Reshaping a minibinder against a DUF3291 protein

A phenylalanine, the middle one of three in a row, projects from a helix of the target, a DUF3291 domain-containing protein from Paracoccaceae. Around it lies a largely hydrophobic patch with charged residues at its edges. The binder is an 80-residue minibinder that meets this patch with three helices. All structures and binding effects described here, however plausible, are computed predictions and not measurements.

Target sequence: MFIAVIGGLRVRSALRAPEFFFLTMGSLVQARRAEGVLHASVFPATEGFFSLSVWDSPASMKRYAQSGAHKRAMIRSGRVAVVFPFHHFPCTAIPTQQAALQMWREREALKKTP

Starting binder: SAEEEFFRAFEEKLKILREYIDRGDREKIREILREIRELLERRAREVREKHERGEELTPEDLFPFGALQVLEYAERLMAA

Predicted starting complex, target first:
Amino acid sequence: MFIAVIGGLRVRSALRAPEFFFLTMGSLVQARRAEGVLHASVFPATEGFFSLSVWDSPASMKRYAQSGAHKRAMIRSGRVAVVFPFHHFPCTAIPTQQAALQMWREREALKKTP
Amino acid sequence: SAEEEFFRAFEEKLKILREYIDRGDREKIREILREIRELLERRAREVREKHERGEELTPEDLFPFGALQVLEYAERLMAA
């Protein structure tokens, strides 16, 4: 059983765009080398920019999320962007970017429905 | 390999980008981003040729396409 993680952000200002690119690329480069990664990609949407990663286990995902470059990127992302909540879900095959985005949107909508 | 050489060069350019961001050197930032775009586009062409030859693509082969989307997004923000 694989784990998919979907998250996103909206950059706060044009002046921060180069730092956004640097942080996003650093995270993707690190993710491609991580033990247990099955997929890592980023894509634009109406809300902003989203990332999708798929891992062969929760342990593999956690190891990457706690890695140095990724942790620093997450801390710095708050300075350059409004960072959206991450959601994760089990999967048996790599979801499409649109399917993962739809899942993210549905979970965000549930938060707004008391 | 071509893949290893690409990632090595890409990571080197990211380090340079970081330095220019830290300095606030907008002209050098634009310059290095242009170089990064050229590197990504070259790698993307190599991957398309691999696909056209009927070779199966790996997840790593798809990297330049996603990176170009992020770069285009960042460039649109900078132009606004």

Each trial makes one or two swaps in the reference, the best design so far, and is compared with it. Swaps are always in the binder, and the first reference is the starting design.

1. With Tyr73Leu and Leu77Met, both in helix 3, predicted binding deteriorates versus the reference. Leu73 keeps the tyrosine's partners, the target's Phe20 and Phe49, while Met77 adds target Ser13 and Ala14 to the existing contacts with Val11 and Ala17. Touching more residues is therefore no guarantee of improvement. An aromatic ring may suit the two phenylalanines better, but the swaps cannot be judged separately. Both are dropped.

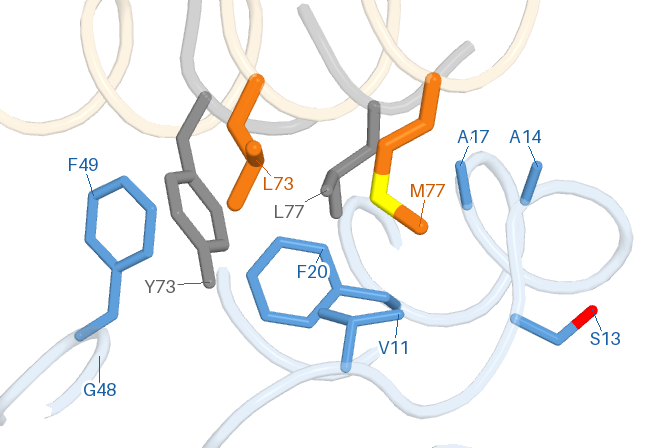
Tyr73Leu and Leu77Met near target Val11, Ala17, Phe20 and Phe49, with old side chains in gray, new ones in orange and target residues in blue. The close-ups each come from a single predicted structure, whose polar contacts are dashed; some don't hold up in repeat predictions, and the text doesn't count them.

2. Combining Glu11Ser in helix 1 with Leu33Ser in helix 2 greatly weakens predicted affinity. Glu11 lies against the target's Val29 and forms a salt bridge with its Arg33, whereas serine only grazes Val29. Ser33 gives up the leucine's contact with target Phe21 and finds no stable replacement. Small polar side chains probably leave these hydrophobic surfaces poorly covered, though either swap could dominate. The reference stays.

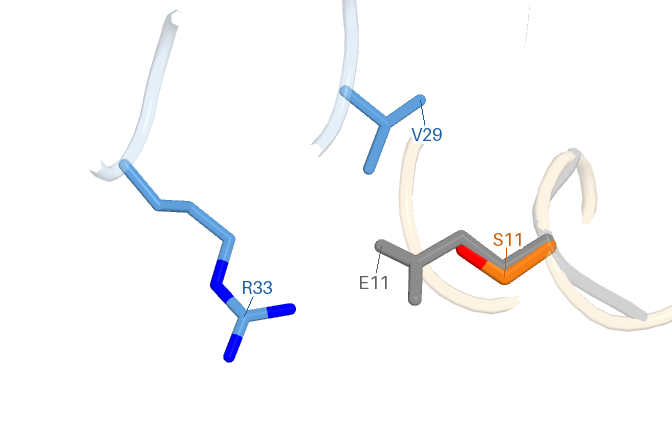
Glu11Ser beside target Val29 and Arg33.

3. Given Leu14Lys in helix 1 and Met78Leu in helix 3, modelled binding drops. Leu14 rests on the target's Phe22 and Met25, and lysine retains only Phe22. Leu78 meets target Ala17 and Pro18 just as methionine does. Elsewhere, binder Tyr73 gains target Gly48, but binder Phe10 and Glu11 both lose target Val29, and the Glu11 salt bridge breaks. A loosening along helix 1 may account for the result, and neither swap is kept.

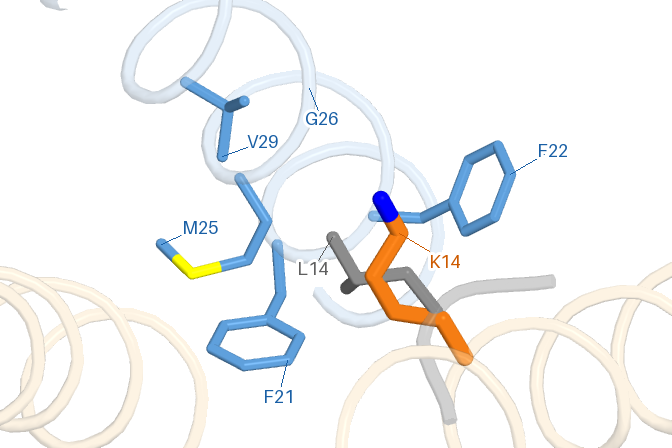
Leu14Lys with target Phe21, Phe22, Met25 and Val29.

4. The Val70Lys variant is predicted to bind far worse than the reference. Val70, in helix 3, sits at the center of the patch among the target's Phe20, Phe21, Thr24, Met25, Val42 and Phe49. The lysine variant cannot be placed on the target with confidence, so its contacts are unknown. Plausibly, this design cannot accommodate a long, charged side chain in such an enclosed spot. Valine remains.

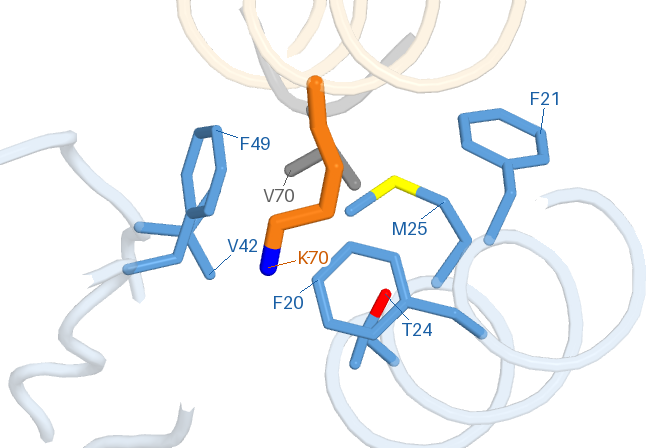
Val70Lys among target Phe20, Phe21, Thr24, Met25, Val42 and Phe49.

5. For Glu11Arg in helix 1 together with Ala67Gly in helix 3, the computed verdict is favorable. Arg11 gives up the glutamate's packing and salt bridge and sits near the like charge of target Arg32. Gly67 only brushes target Phe21 and Met25, where alanine rests against Met25. These local changes do not explain a gain. However, binder Phe63 now reaches target Met25 and binder Ala74 reaches target Phe20, so removing a methyl group may let helix 3 settle closer. Both swaps enter the reference.

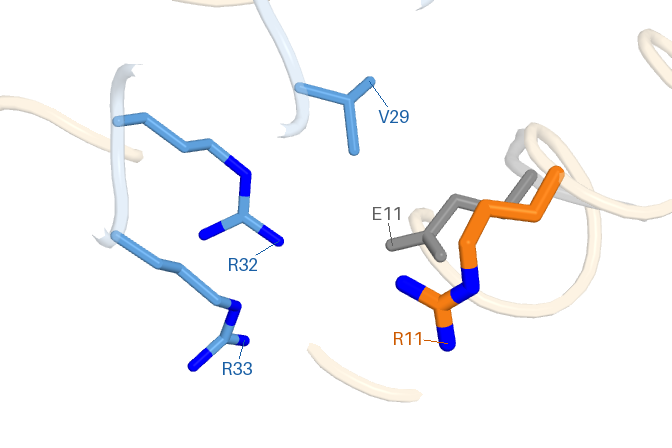
Glu11Arg near target Val29, Arg32 and Arg33.

6. Arg18Met in helix 1 plus Leu33Phe in helix 2 gives a binder predicted to be on par with the reference. Met18 still lies on the target's Phe22 but cannot form the arginine's salt bridge with Glu19. Phe33 keeps target Phe21 and adds Pro18, and binder Leu14 also picks up Phe21. Extra packing may offset the lost charge pair, or neither may matter much. The reference is unchanged.

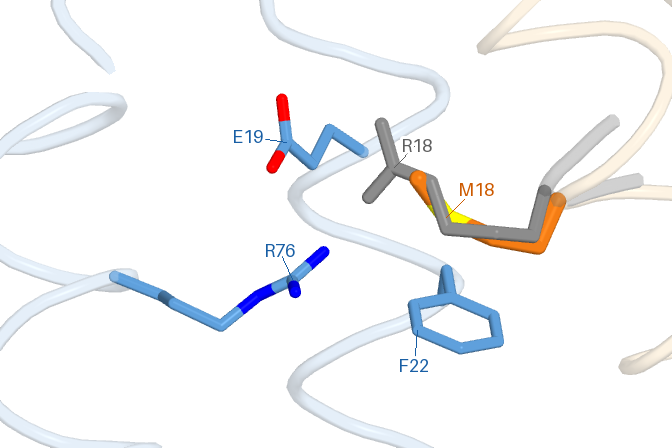
Arg18Met with target Glu19, Phe22 and Arg76.

7. With Gly66Leu and Ala74Val, both in helix 3, predicted binding improves over the reference. Gly66 makes only glancing contact with the target's Val42, while leucine reaches Leu28 and Ser41. Val74 keeps the alanine's partners, target Ala17 and Phe20, and adds Phe21. Binder Leu14 also gains Phe21, although binder Val70 loses Val42 and Met78 loses Ala17. Both larger side chains appear to fill spare room with nonpolar surface, and the pair is carried forward.

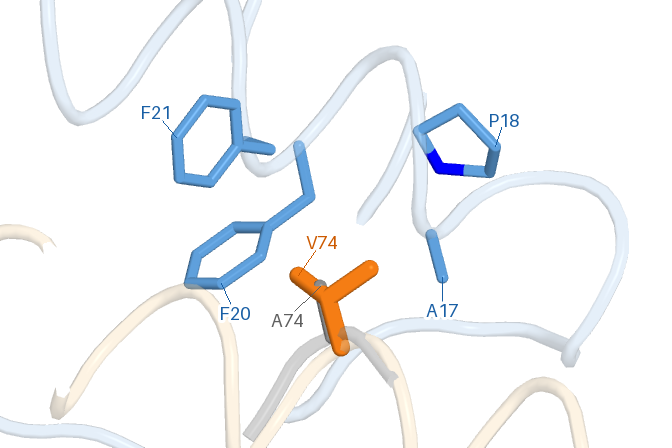
Ala74Val beside target Ala17, Pro18, Phe20 and Phe21.

8. Leu66Ile leaves predicted affinity about as it is. Isoleucine, which branches closer to the helix 3 backbone, keeps the target's Ser41 but lets go of Leu28, while binder Arg11 gains contact with target Val29. The position seems to accept either shape of a bulky aliphatic side chain. With no gain, Leu66 stays.

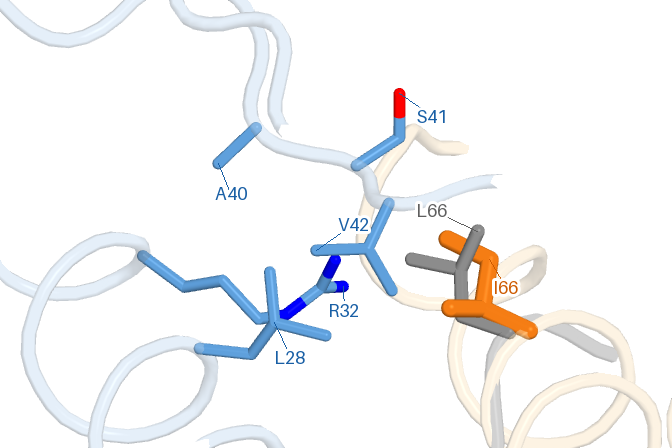
Leu66Ile near target Leu28, Ala40, Ser41 and Val42.

9. Given Phe63Asn, modelled binding drops sharply. This helix 3 phenylalanine covers the target's Met25, Leu28 and Val29, whereas asparagine merely skims Leu28 and Arg32. Binder Glu60 gains target Arg33, and binder Gln69 gains contact with target Val42, including a hydrogen bond to its backbone, while binder Ile21 loses target Glu19. The new contacts apparently cannot replace a large ring on a hydrophobic surface. Phe63 is retained.

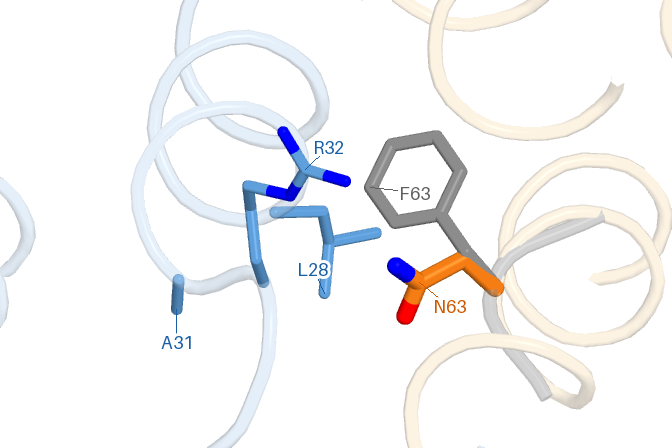
Phe63Asn near target Leu28, Ala31 and Arg32, with the old binder superimposed on the new pose.

10. The Arg18Trp variant is predicted to bind about as well as the reference. Tryptophan lies against both of the arginine's partners, the target's Glu19 and Phe22, but makes no salt bridge. Together with the methionine in trial 6, this suggests that the charge at this helix 1 position is dispensable when another sizable side chain covers Phe22. Arg18 stays.

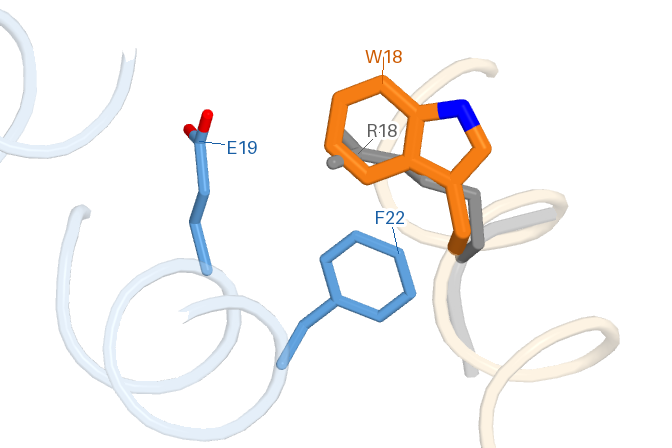
Arg18Trp beside target Glu19 and Phe22.

11. For Arg18Pro in helix 1 with Glu60Arg in helix 3, the computed verdict is strongly unfavorable. Pro18 still touches the target's Phe22 but loses the Glu19 salt bridge, and its binder neighbor Leu17 loses both Phe21 and Phe22. Since other swaps shed that bridge harmlessly, proline's tendency to distort a helix is a likelier cause. Position 60 only grazes target Arg32 before and after, although the new positive charge there could contribute. Both swaps are discarded.

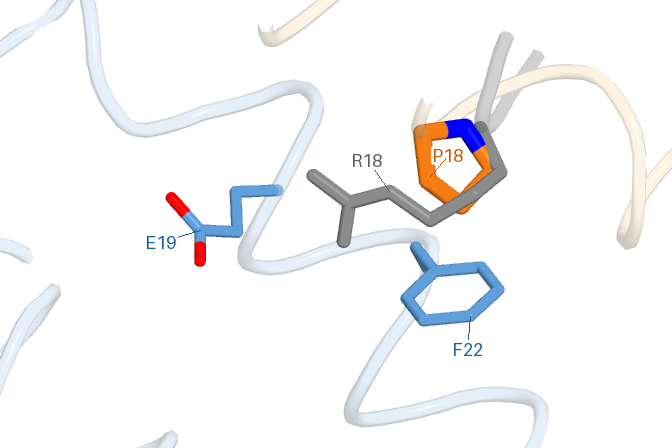
Arg18Pro with target Glu19 and Phe22.

12. Leu33Ile gives a binder predicted to be poorer than the reference. This helix 2 side chain shifts from the target's Phe21 to Pro18, and binder Leu14 loses Phe21 as well. The two isomers are equally large, so shape probably matters. Leucine and phenylalanine both reach Phe21, whereas isoleucine and serine miss it and appear only in poorer designs. Leu33 remains.

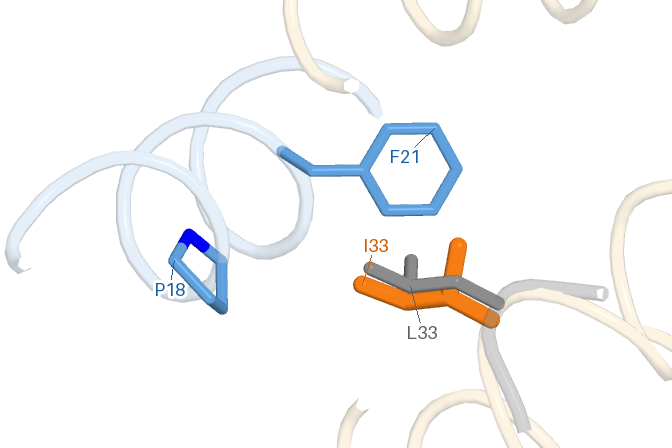
Leu33Ile near target Pro18 and Phe21.

13. With Leu14Lys in helix 1 and Ile29Met in helix 2, predicted binding holds steady. Lysine again keeps only the target's Phe22, giving up Phe21 and Met25, while Met29 takes over the isoleucine's contact with target Pro18. Binder Val70 loses target Phe20, but Pro59 gains target Val37 and Glu60 forms a salt bridge with target Arg33, which may compensate. The reference and partner swap both differ from trial 3, so lysine's cost, if any, seems to depend on context. Neither swap is adopted.

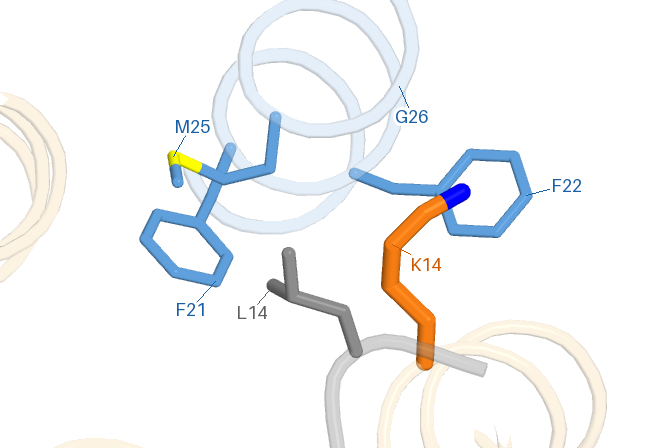
Leu14Lys beside target Phe21, Phe22 and Met25.

14. Val70Lys, made in the current reference, improves predicted affinity. Lysine keeps the valine's contacts with the target's Phe21, Thr24, Met25 and Phe49, trades Phe20 for Val42, and hydrogen-bonds to Thr24. Its carbon chain can thus serve as packing while it also finds a polar partner. Binder Pro59 gains target Val37, and Glu60 gains target Arg33 and a backbone hydrogen bond with Arg32. Binder Leu14 and Leu17 lose Phe21, and Ile21 loses Glu19. The same swap fares very badly in trial 4, so the intervening changes, perhaps those at nearby positions 66, 67 and 74, seem to let lysine fit. Lys70 joins the reference.

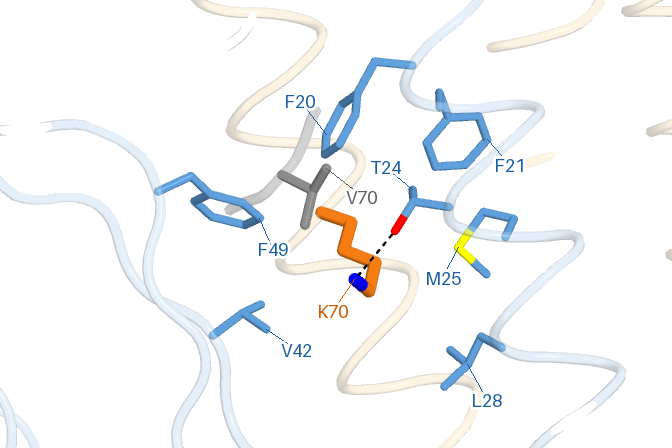
Val70Lys surrounded by target Phe21, Thr24, Met25, Val42 and Phe49.

15. Given Leu14Val in helix 1 and Leu66Gly in helix 3, modelled binding falls steeply. Val14 keeps the target's Phe22 but loses Met25. Leu66 by now spans target Leu28, Ala40, Ser41 and Val42, and glycine leaves only faint contact with Leu28 and Val42. Contacts with target Arg32 also move from helix 1 to helix 3. Shrinking both side chains probably leaves gaps, although their shares cannot be separated. The reference stands.

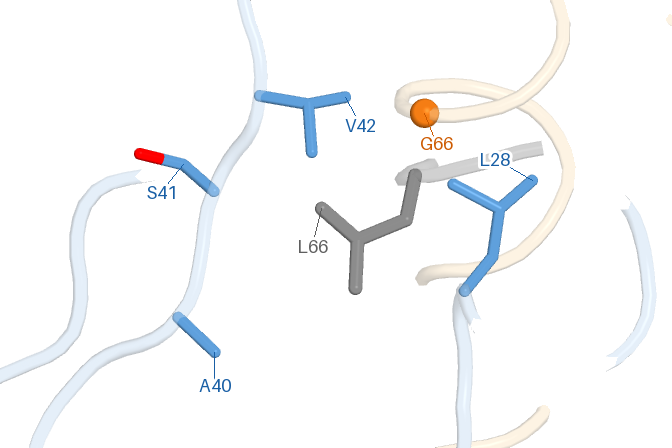
Leu66Gly near target Leu28, Ala40, Ser41 and Val42.

16. The Val74Leu variant is predicted to bind far worse than the reference. Leucine keeps the target's Ala17 and Phe21 but exchanges Phe20 for Pro18, which binder Met78 then loses. New contacts from binder Arg11 to target Val29 and from Leu17 to Phe21 do not make up for it. This helix 3 position seems to have room for alanine or valine, while leucine overfills it. Val74 is kept.

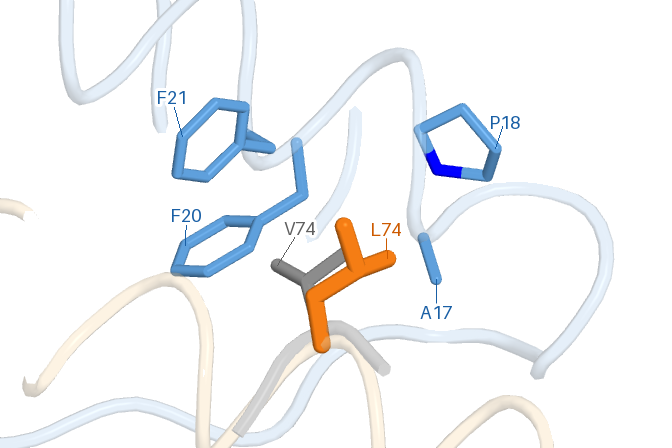
Val74Leu beside target Ala17, Pro18, Phe20 and Phe21.

The best design overall comes from trial 14 and carries Glu11Arg, Gly66Leu, Ala67Gly, Val70Lys and Ala74Val. It is predicted to bind far better than the starting design, with a confidently modelled interface.

Final binder: SAEEEFFRAFREKLKILREYIDRGDREKIREILREIRELLERRAREVREKHERGEELTPEDLFPFLGLQKLEYVERLMAA

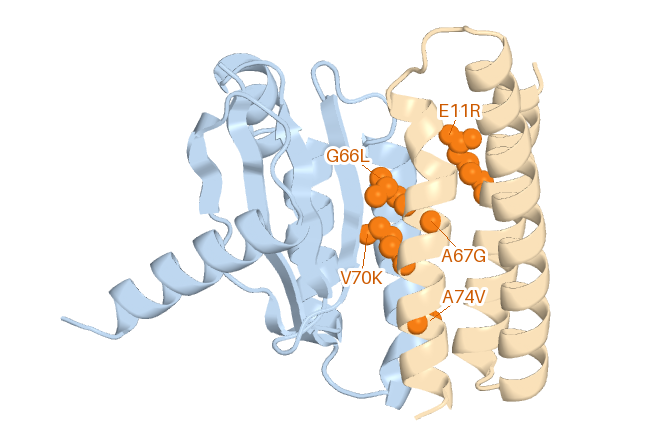
The whole final complex, with the target in pale blue, the binder in pale orange and the side chains that differ from the start as orange spheres.

For this target, the predictions favor closely fitted hydrophobic packing, carried mainly by binder helix 3. They favor a large nonpolar ring at 63 over the target's Met25, Leu28 and Val29, leucine or isoleucine at 66 near Ser41, and a compact valine at 74 against Ala17, Phe20 and Phe21. Lysine at 70, hydrogen-bonded to target Thr24, is favored only in the remodelled design, which also has Gly67 and Arg11.

From the other helices, the predictions favor a side chain at 33 that reaches target Phe21, such as leucine, and a sizable one at 18 over target Phe22. Leucine is the safest choice at 14. The starting salt bridges from 11 and 18 appear dispensable. The predictions argue against a small polar residue at 63, isoleucine at 33 and leucine at 74. On the weaker evidence of paired swaps, they also discourage proline at 18, serine at 33 and a return to glycine at 66.